Designing an antibody Fv against a NifU family protein

How can antibody loops grip a surface that mixes greasy and charged groups? The site on this NifU family protein, from a Deltaproteobacteria bacterium, consists of helices and loops in which nonpolar side chains lie among acids, arginines and glycines. A binder must cover the nonpolar surface without leaving buried polar groups short of partners.

Target sequence: MSSSVRDGPDGINAQQASRPDPAQVRAALDRVRPGLLADGGNVELASICPDGTVRLSLQGECSRCPAVEMTVRRVIEPVLRALVPGITAIVIG

Starting Fv: VH: EVQLQESGPGLVKPSQSLSLTCTVTGYPFSVFVDWNWLRQLPGNKLEWMGYINVLGITYYNPSLKRRISITRDTSKNQFFLQLNSVTTEDTATYYCARLNFLHPDSLAYWGQGTSVTVSS VL: DIQMTQTTSSLSASLGDRVTISCRASQDARDMLNWYQQKPDGTVKLLIYYAKKLHSGVPSRFSGSGSGTDYSLTISNLDQDDIATYFCQQIYSDPSTFGGGTKLEIK

Folding the sequences together gives this model.
Amino acid sequence: MSSSVRDGPDGINAQQASRPDPAQVRAALDRVRPGLLADGGNVELASICPDGTVRLSLQGECSRCPAVEMTVRRVIEPVLRALVPGITAIVIG
Amino acid sequence: EVQLQESGPGLVKPSQSLSLTCTVTGYPFSVFVDWNWLRQLPGNKLEWMGYINVLGITYYNPSLKRRISITRDTSKNQFFLQLNSVTTEDTATYYCARLNFLHPDSLAYWGQGTSVTVSS
Amino acid sequence: DIQMTQTTSSLSASLGDRVTISCRASQDARDMLNWYQQKPDGTVKLLIYYAKKLHSGVPSRFSGSGSGTDYSLTISNLDQDDIATYFCQQIYSDPSTFGGGTKLEIK
Repeated sequence: MSSSVRDGPDGINAQQASRPDPAQVRAALDRVRPGLLADGGNVELASICPDGTVRLSLQGECSRCPAVEMTVRRVIEPVLRALVPGITAIVIG
Repeated sequence: EVQLQESGPGLVKPSQSLSLTCTVTGYPFSVFVDWNWLRQLPGNKLEWMGYINVLGITYYNPSLKRRISITRDTSKNQFFLQLNSVTTEDTATYYCARLNFLHPDSLAYWGQGTSVTVSS
Repeated sequence: DIQMTQTTSSLSASLGDRVTISCRASQDARDMLNWYQQKPDGTVKLLIYYAKKLHSGVPSRFSGSGSGTDYSLTISNLDQDDIATYFCQQIYSDPSTFGGGTKLEIK
């Protein structure tokens, strides 16, 4: 229910502006994707929650093992947070 | 296939700086997380020297932190090691290495190694 | 710093043998331990990560075991290609540190 209001080029209220932009998230993931692919994995954006939580789907040999959290923390999250405003949390699933 | 190759002078005089280049090839995109420098001193003593991450932030072994500098040129897929004020104790084979993105605390890709002698 | 000790500096074995290379940490390394193979030409390859997990492309005749402070690399059915020096590395505590290596020769 909510009428769409456009005000200038962006037309985004403060609540919507605080959420990560899916296009920016996908572009940031593309920065790490070649390395993931080379190592036998991949990553996709699953969803973005209203609170700024970015949910990721990791693919590859160890997609459900304890190492997957380290891949997110050390490989993916630094790139996402540097390139995408509004991220509050990054989770698998 | 990702390949790493170290290059630089094989002989350096004491008190000077040692400068090495790691060149990455066989990779269609210049995206990496951690570029590590390691060295193997006489007696099979492997030592992790430091790394530079995808954002350009560096982490150094405390034993070297006042003498070491790691930098990068992402447009050329190159990373650099500078070790200042070298002594004969710095004679070693130097390696660059990259972690595996799926278990990033392991060094899955190593260069061939380059021998550096510090001598008068 | 965690000191890593490989008390056996060299060993000789025959083709087809099963050998075990030991590595001891000065304190609990929490299974955050890797094994590397360094060929005579200096080429280094990752074999085992997180103490027991086989790196992609490594033959299944390599295996890792152990926990806490005591870790082992086992090589079954030794092949001529296994002539190398083997290093353990702890990655639990910064700075990461390596064992002194165990040189394997085939007689």

All structures and binding effects here are predictions from computer-modelled interfaces, and none is measured. Numbering runs sequentially along each chain, without an antibody numbering scheme. Each round is compared with the baseline, the best design up to that point. The starting Fv has no reliably modelled position on the target.

Round 1. Heavy-chain L55F, in CDR-H2, leaves predicted binding about the same. Neither the leucine nor the larger, aromatic version settles into a credible pose, so there are no contacts to compare. The starting design remains the baseline.

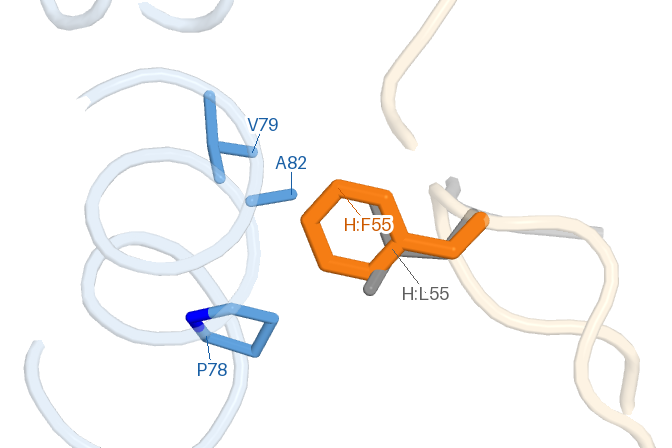
Heavy-chain L55F near target P78, V79 and A82, with the old side chain in gray, the new one in orange and target residues in blue. Throughout, dashed lines are the polar contacts of just the one model drawn; the text counts only contacts that most of the models share.

Round 2. Heavy-chain V33K + D105M is predicted to boost binding greatly, and a well-defined pose emerges. In CDR-H1, heavy-chain K33 lies against target G35, hydrogen bonds to its backbone and forms a salt bridge with target D39. In CDR-H3, heavy-chain M105 rests against target R74. Lysine offers reach and charge that valine lacks, while methionine suits the hydrocarbon stem of an arginine. Either could drive the gain, and both enter the baseline.

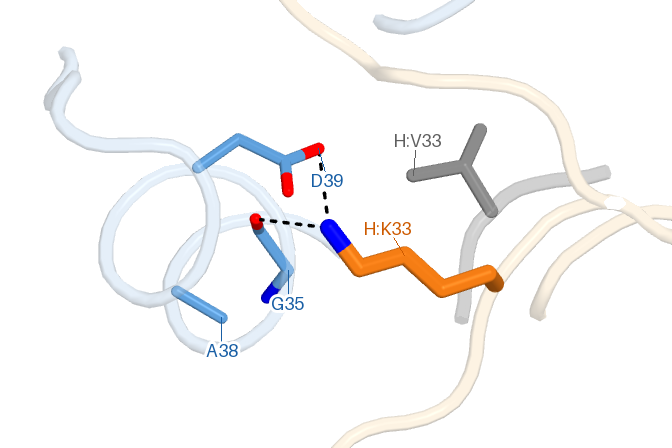
Heavy-chain V33K with target G35, A38 and D39, the old binder overlaid on the new pose.

Round 3. With heavy-chain N53W + L102Q, predicted affinity decreases. The CDR-H2 tryptophan reaches target V75, whereas the asparagine only grazed P78 and V79. The CDR-H3 glutamine leaves the leucine's place against target D39, G40 and G41 for R74 and V75. The pose shifts, and heavy-chain R98 loses its salt bridge to target D39. The new contacts apparently do not repay the rearrangement, and the baseline stands.

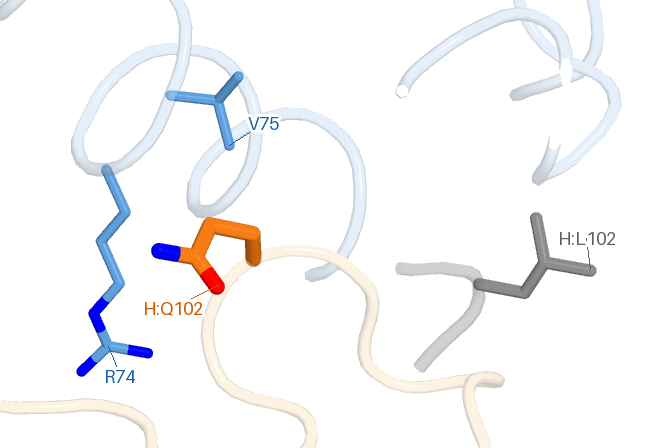
Heavy-chain L102Q with target R74 and V75, the old binder overlaid on the new pose.

Round 4. Predicted binding is far weaker after heavy-chain Y27H + V54W. The CDR-H1 tyrosine had only brushed target A38, and the CDR-H2 valine R31, V32 and V79, yet the variant can no longer be placed reliably. Tryptophan may be too bulky here, or the tyrosine may support its loop. Both swaps are dropped.

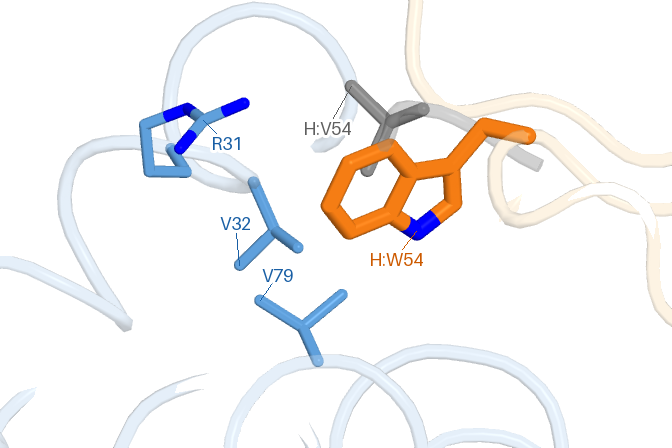
Heavy-chain V54W near target R31, V32 and V79.

Round 5. The heavy-chain D34H variant is predicted to bind more tightly. The CDR-H1 aspartate made only glancing contact with target R74, whereas histidine sits against V75. A ring that can be neutral probably suits this nonpolar neighbor better than a carboxylate does. Heavy-chain F32 also gains target V32 and V79, while heavy-chain P104 trades target T71 and R74 for A67. The swap joins the baseline.

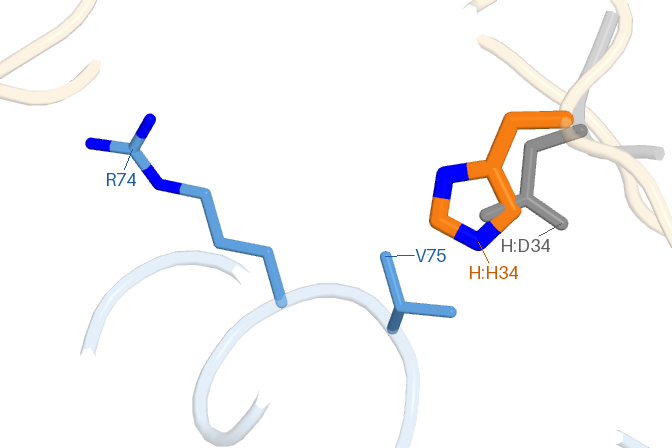
Heavy-chain D34H beside target R74 and V75.

Round 6. For heavy-chain K33N + L99F, the predicted effect is negative. Short, uncharged asparagine keeps neither the lysine's hydrogen bond to target G35 nor its salt bridge to D39. The CDR-H3 phenylalanine merely skims target V75, much as the leucine skimmed D39, and heavy-chain F32 loses target V32 and V79. Losing the lysine is a plausible cause, though the pairing prevents proof. Neither swap is kept.

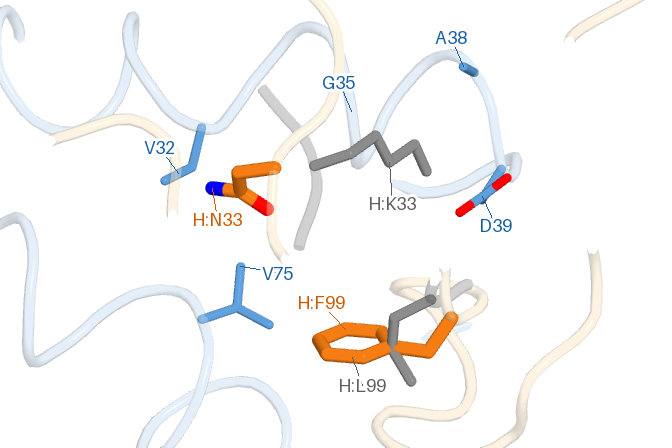
Heavy-chain K33N + L99F near target G35, D39 and V75.

Round 7. Heavy-chain N100M + light-chain Y49F is predicted to diminish binding. The CDR-H3 asparagine fits against target D39, but methionine hardly meets it, perhaps because a nonpolar chain is a poor neighbor for an acid. The light-chain framework swap removes a hydroxyl and a faint contact with target E61. Light-chain Y50 also loses target C65. The baseline is unchanged.

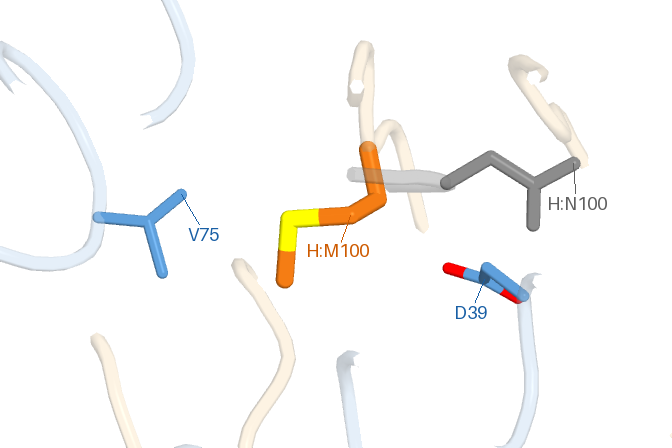
Heavy-chain N100M near target D39 and V75.

Round 8. Predicted affinity falls sharply with heavy-chain N53L + L55M. The new leucine is as marginal at target V79 as the asparagine was, while methionine retains V79 and adds L83. Farther away, heavy-chain N100 loses target D39 and light-chain Y50 loses target C65, although heavy-chain H34 gains target R74. These contacts do not readily explain so large a drop. The pair is discarded.

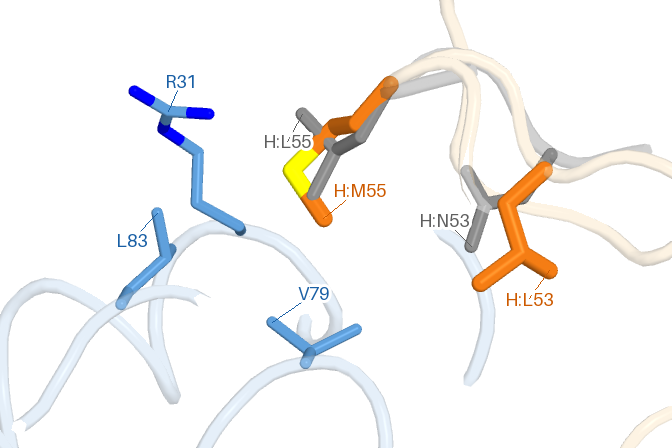
Heavy-chain N53L + L55M near target R31, V79 and L83.

Round 9. Heavy-chain L55V is predicted to bind more weakly. Leucine nestles against target V79, but valine, one carbon shorter, only grazes V79 and R31. Light-chain Y50 again loses target C65. This single swap suggests that the position needs reach as well as nonpolar character, and leucine stays.

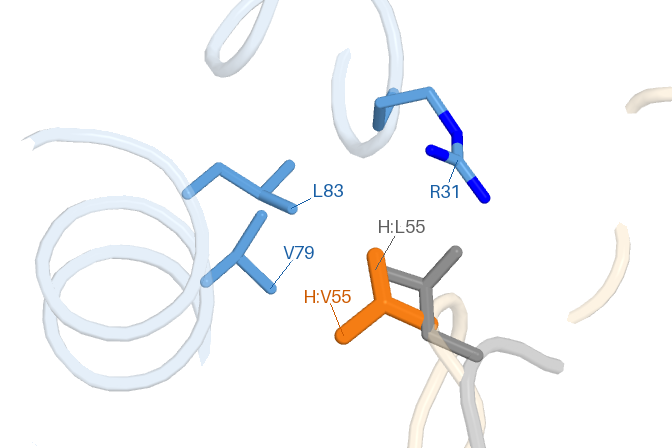
Heavy-chain L55V near target R31, V79 and L83.

Round 10. The predicted effect of heavy-chain F101P + light-chain I91L is strongly negative. The CDR-H3 phenylalanine covers target G35, L36 and V75, and its backbone hydrogen bonds to D39 and T71. Proline, which lacks both the aromatic ring and a backbone NH, keeps only V75. Heavy-chain K33 also loses target G35. In CDR-L3, leucine preserves the isoleucine's backbone bond to target R74, so proline is the likelier culprit. Both swaps are rejected.

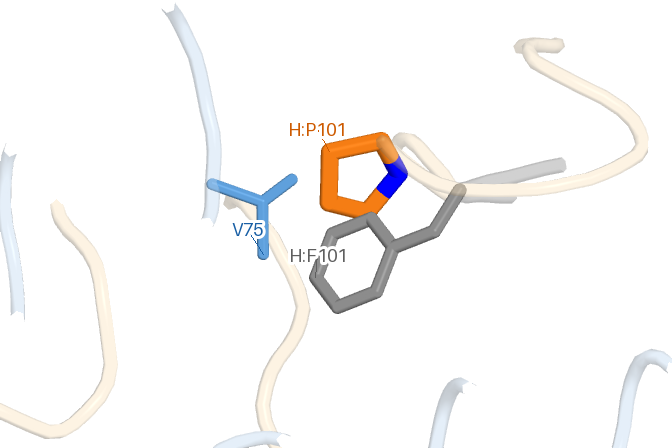
Heavy-chain F101P beside target V75, the old binder overlaid on the new pose.

Round 11. Predicted binding is stronger with heavy-chain Y59D + H103R. The CDR-H3 histidine scarcely reached target E61, but the longer, positively charged arginine forms a salt bridge with it. Heavy-chain position 59, in CDR-H2, has no lasting target contact before or after, and heavy-chain F32 adds target R31. The salt bridge is the most evident explanation, although it is not tested alone. Both swaps pass into the baseline.

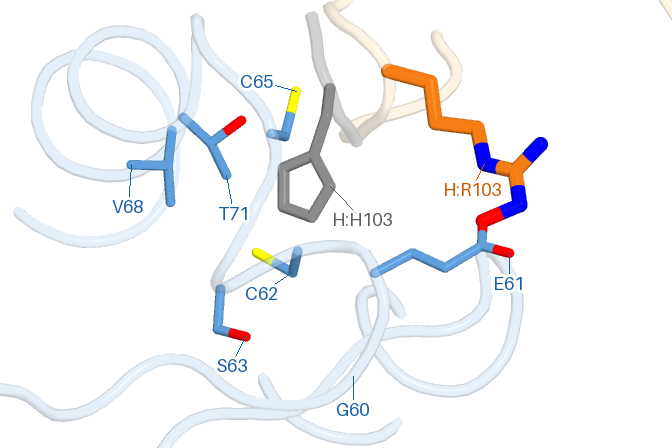
Heavy-chain H103R among target residues including E61, C62 and C65.

Round 12. Heavy-chain L55P + R98L is predicted to diminish binding severely, leaving no trustworthy pose. The original leucine lay against target V79, while the arginine at the base of CDR-H3 was only lightly in touch with D39. Proline may distort CDR-H2, or the arginine may help organize CDR-H3. The baseline holds.

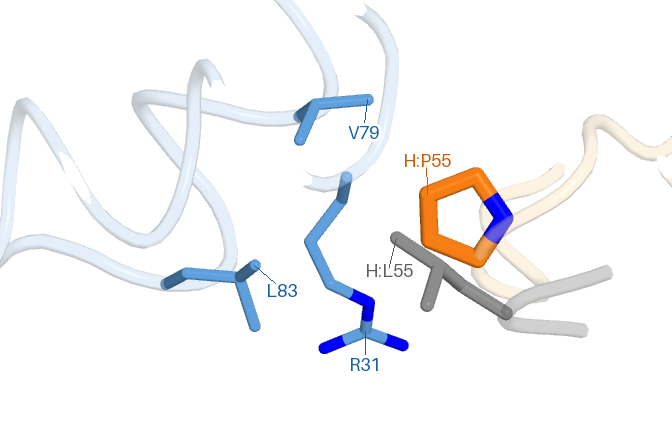
Heavy-chain L55P near target R31, V79 and L83.

Round 13. With heavy-chain H34N + F101N, the Fv is predicted to bind more weakly. Heavy-chain N34 exchanges the histidine's contact with target V75 for a hydrogen bond to the R74 backbone. Heavy-chain N101 retains the backbone bonds to target D39 and T71 and the contact with V75, but uncovers G35 and L36. Small polar groups seem unable to replace the surface these rings supply, and neither swap is adopted.

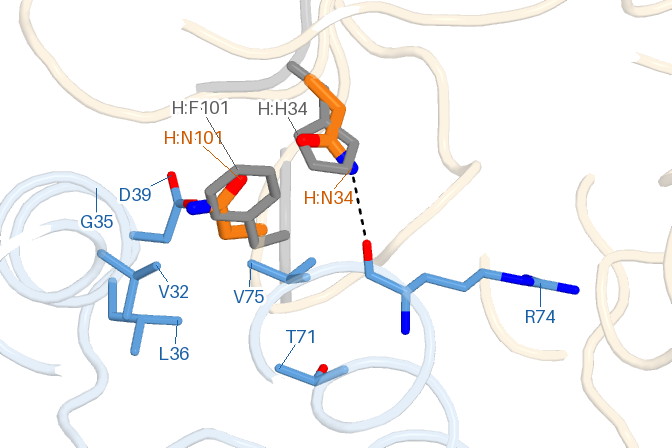
Heavy-chain H34N + F101N with target G35, L36, D39, R74 and V75.

Round 14. Predicted affinity decreases for heavy-chain L102D + light-chain Y92H. The leucine spans target L36, D39, G41 and T71, whereas aspartate keeps only a faint contact with D39, whose like charge probably repels it. In CDR-L3, the backbone hydrogen bond at light-chain position 92 moves from target R74 to R73. Heavy-chain F101 also loses its bond to target T71. The pair is set aside.

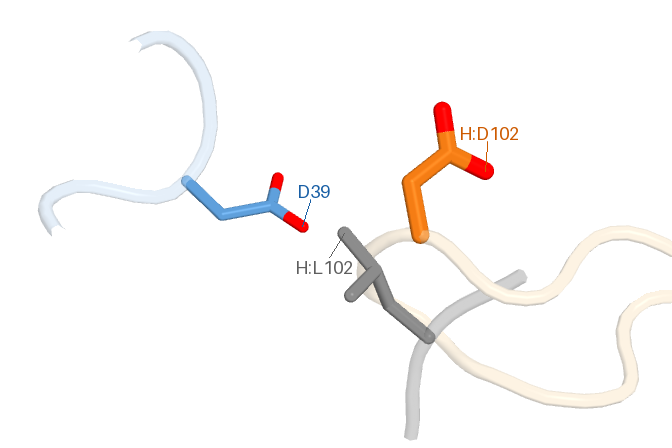
Heavy-chain L102D beside target D39, the old binder overlaid on the new pose.

Round 15. Heavy-chain V54F + N100G makes predicted binding much weaker. Unlike the valine, which has no steady contact, the new phenylalanine reaches target R31, V32 and V79. However, heavy-chain F32 loses target V32 and V79, so one ring appears to displace another. Glycine, like the asparagine in this baseline, only skims target D39, but may loosen CDR-H3. Neither swap survives.

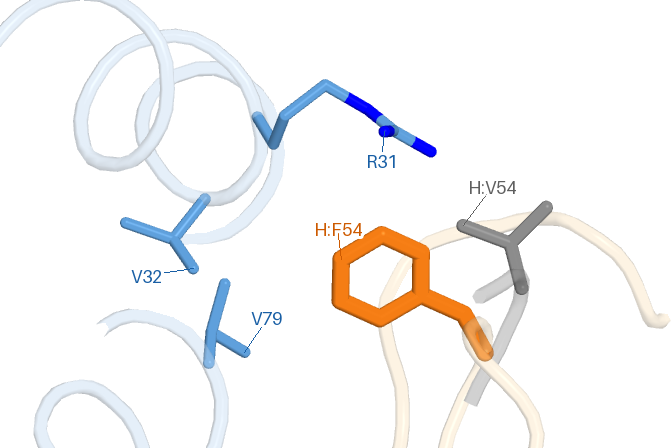
Heavy-chain V54F against target R31, V32 and V79.

Round 16. For heavy-chain F32W + L102I, predicted affinity decreases steeply. Tryptophan meets the same target residues as phenylalanine, R31, V32 and V79, but heavy-chain L55 and I57 both lose target V79. Isoleucine keeps target L36, D39 and G41 while trading T71 for E61. The larger ring may crowd its neighbors, or isoleucine's branching close to the backbone may strain CDR-H3. The baseline is retained.

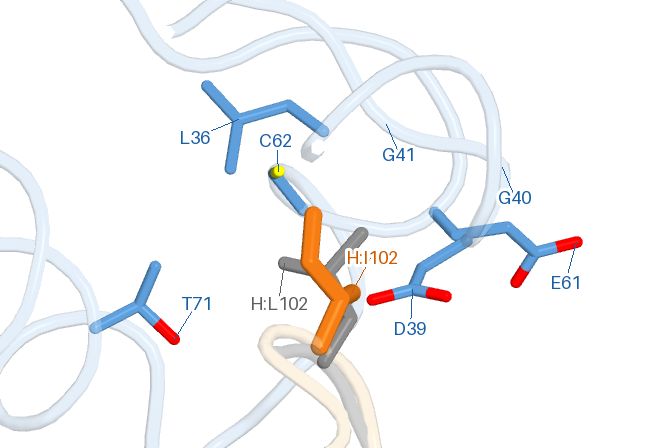
Heavy-chain L102I with target L36, D39, G41, E61 and T71.

Round 17. Heavy-chain P104R + light-chain M32L is predicted to boost binding. The CDR-H3 arginine gives up the proline's contact with target A67, lies along D39 and joins heavy-chain R103 in pairing with target E61. In CDR-L1, leucine keeps the methionine's contacts with target A67 and M70 and adds P66. The backbone bond to target T71 passes from heavy-chain F101 to L102, and heavy-chain M105 leaves target R74. Better charge matching and fuller nonpolar cover may both contribute, and both swaps are kept.

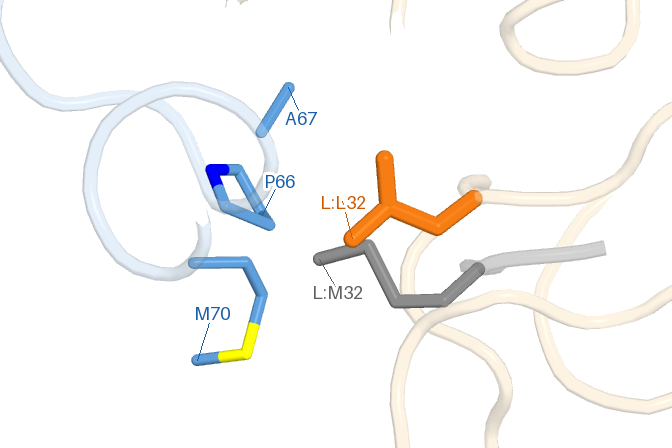
Light-chain M32L against target P66, A67 and M70.

The best design overall carries heavy-chain V33K + D34H + Y59D + H103R + P104R + D105M and light-chain M32L. Its interface is modelled with confidence, and it is predicted to bind far more tightly than the starting Fv.

Final Fv: VH: EVQLQESGPGLVKPSQSLSLTCTVTGYPFSVFKHWNWLRQLPGNKLEWMGYINVLGITDYNPSLKRRISITRDTSKNQFFLQLNSVTTEDTATYYCARLNFLRRMSLAYWGQGTSVTVSS VL: DIQMTQTTSSLSASLGDRVTISCRASQDARDLLNWYQQKPDGTVKLLIYYAKKLHSGVPSRFSGSGSGTDYSLTISNLDQDDIATYFCQQIYSDPSTFGGGTKLEIK

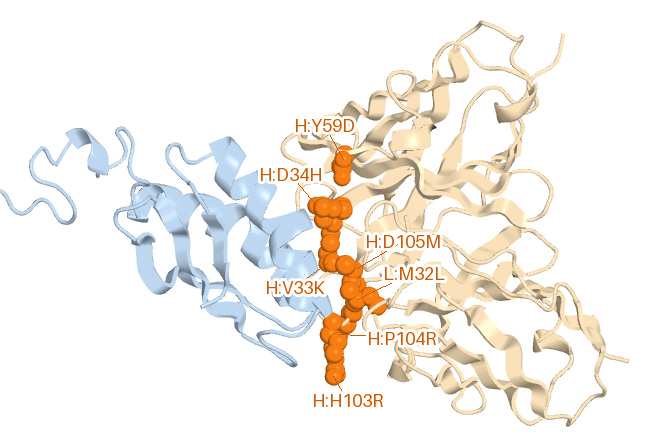
The final complex, with the target in pale blue, the binder in pale orange and side chains that differ from the start as orange spheres.

What does this target want from a binder? The predictions favor long, positively charged side chains facing its acids: heavy-chain K33 at target D39, and heavy-chain R103 and R104 at target E61. Target R74 takes the opposite charge from light-chain D94, along with backbone hydrogen bonds from light-chain I91 and Y92. Most of these assignments rest on paired swaps or modelled contacts alone.

On the helices, the predictions favor closely fitted rings and nonpolar chains. Heavy-chain F32, H34, L55 and I57 cover the patch around target V32, V75 and V79. Heavy-chain F101 and L102 cover target L36 and its surroundings, and their backbones bond to target D39 and T71. Light-chain L32 and heavy-chain M105 share the stretch from target P66 to T71.

The models argue against an acid at heavy-chain 34 and a shortened side chain at heavy-chain 55. Less certainly, they disfavor extra bulk at heavy-chain 32, 53 or 54, proline at heavy-chain 55 or 101, and polar replacements for heavy-chain F101 or L102. They favor adding contacts only where the neighboring side chains can keep their fit.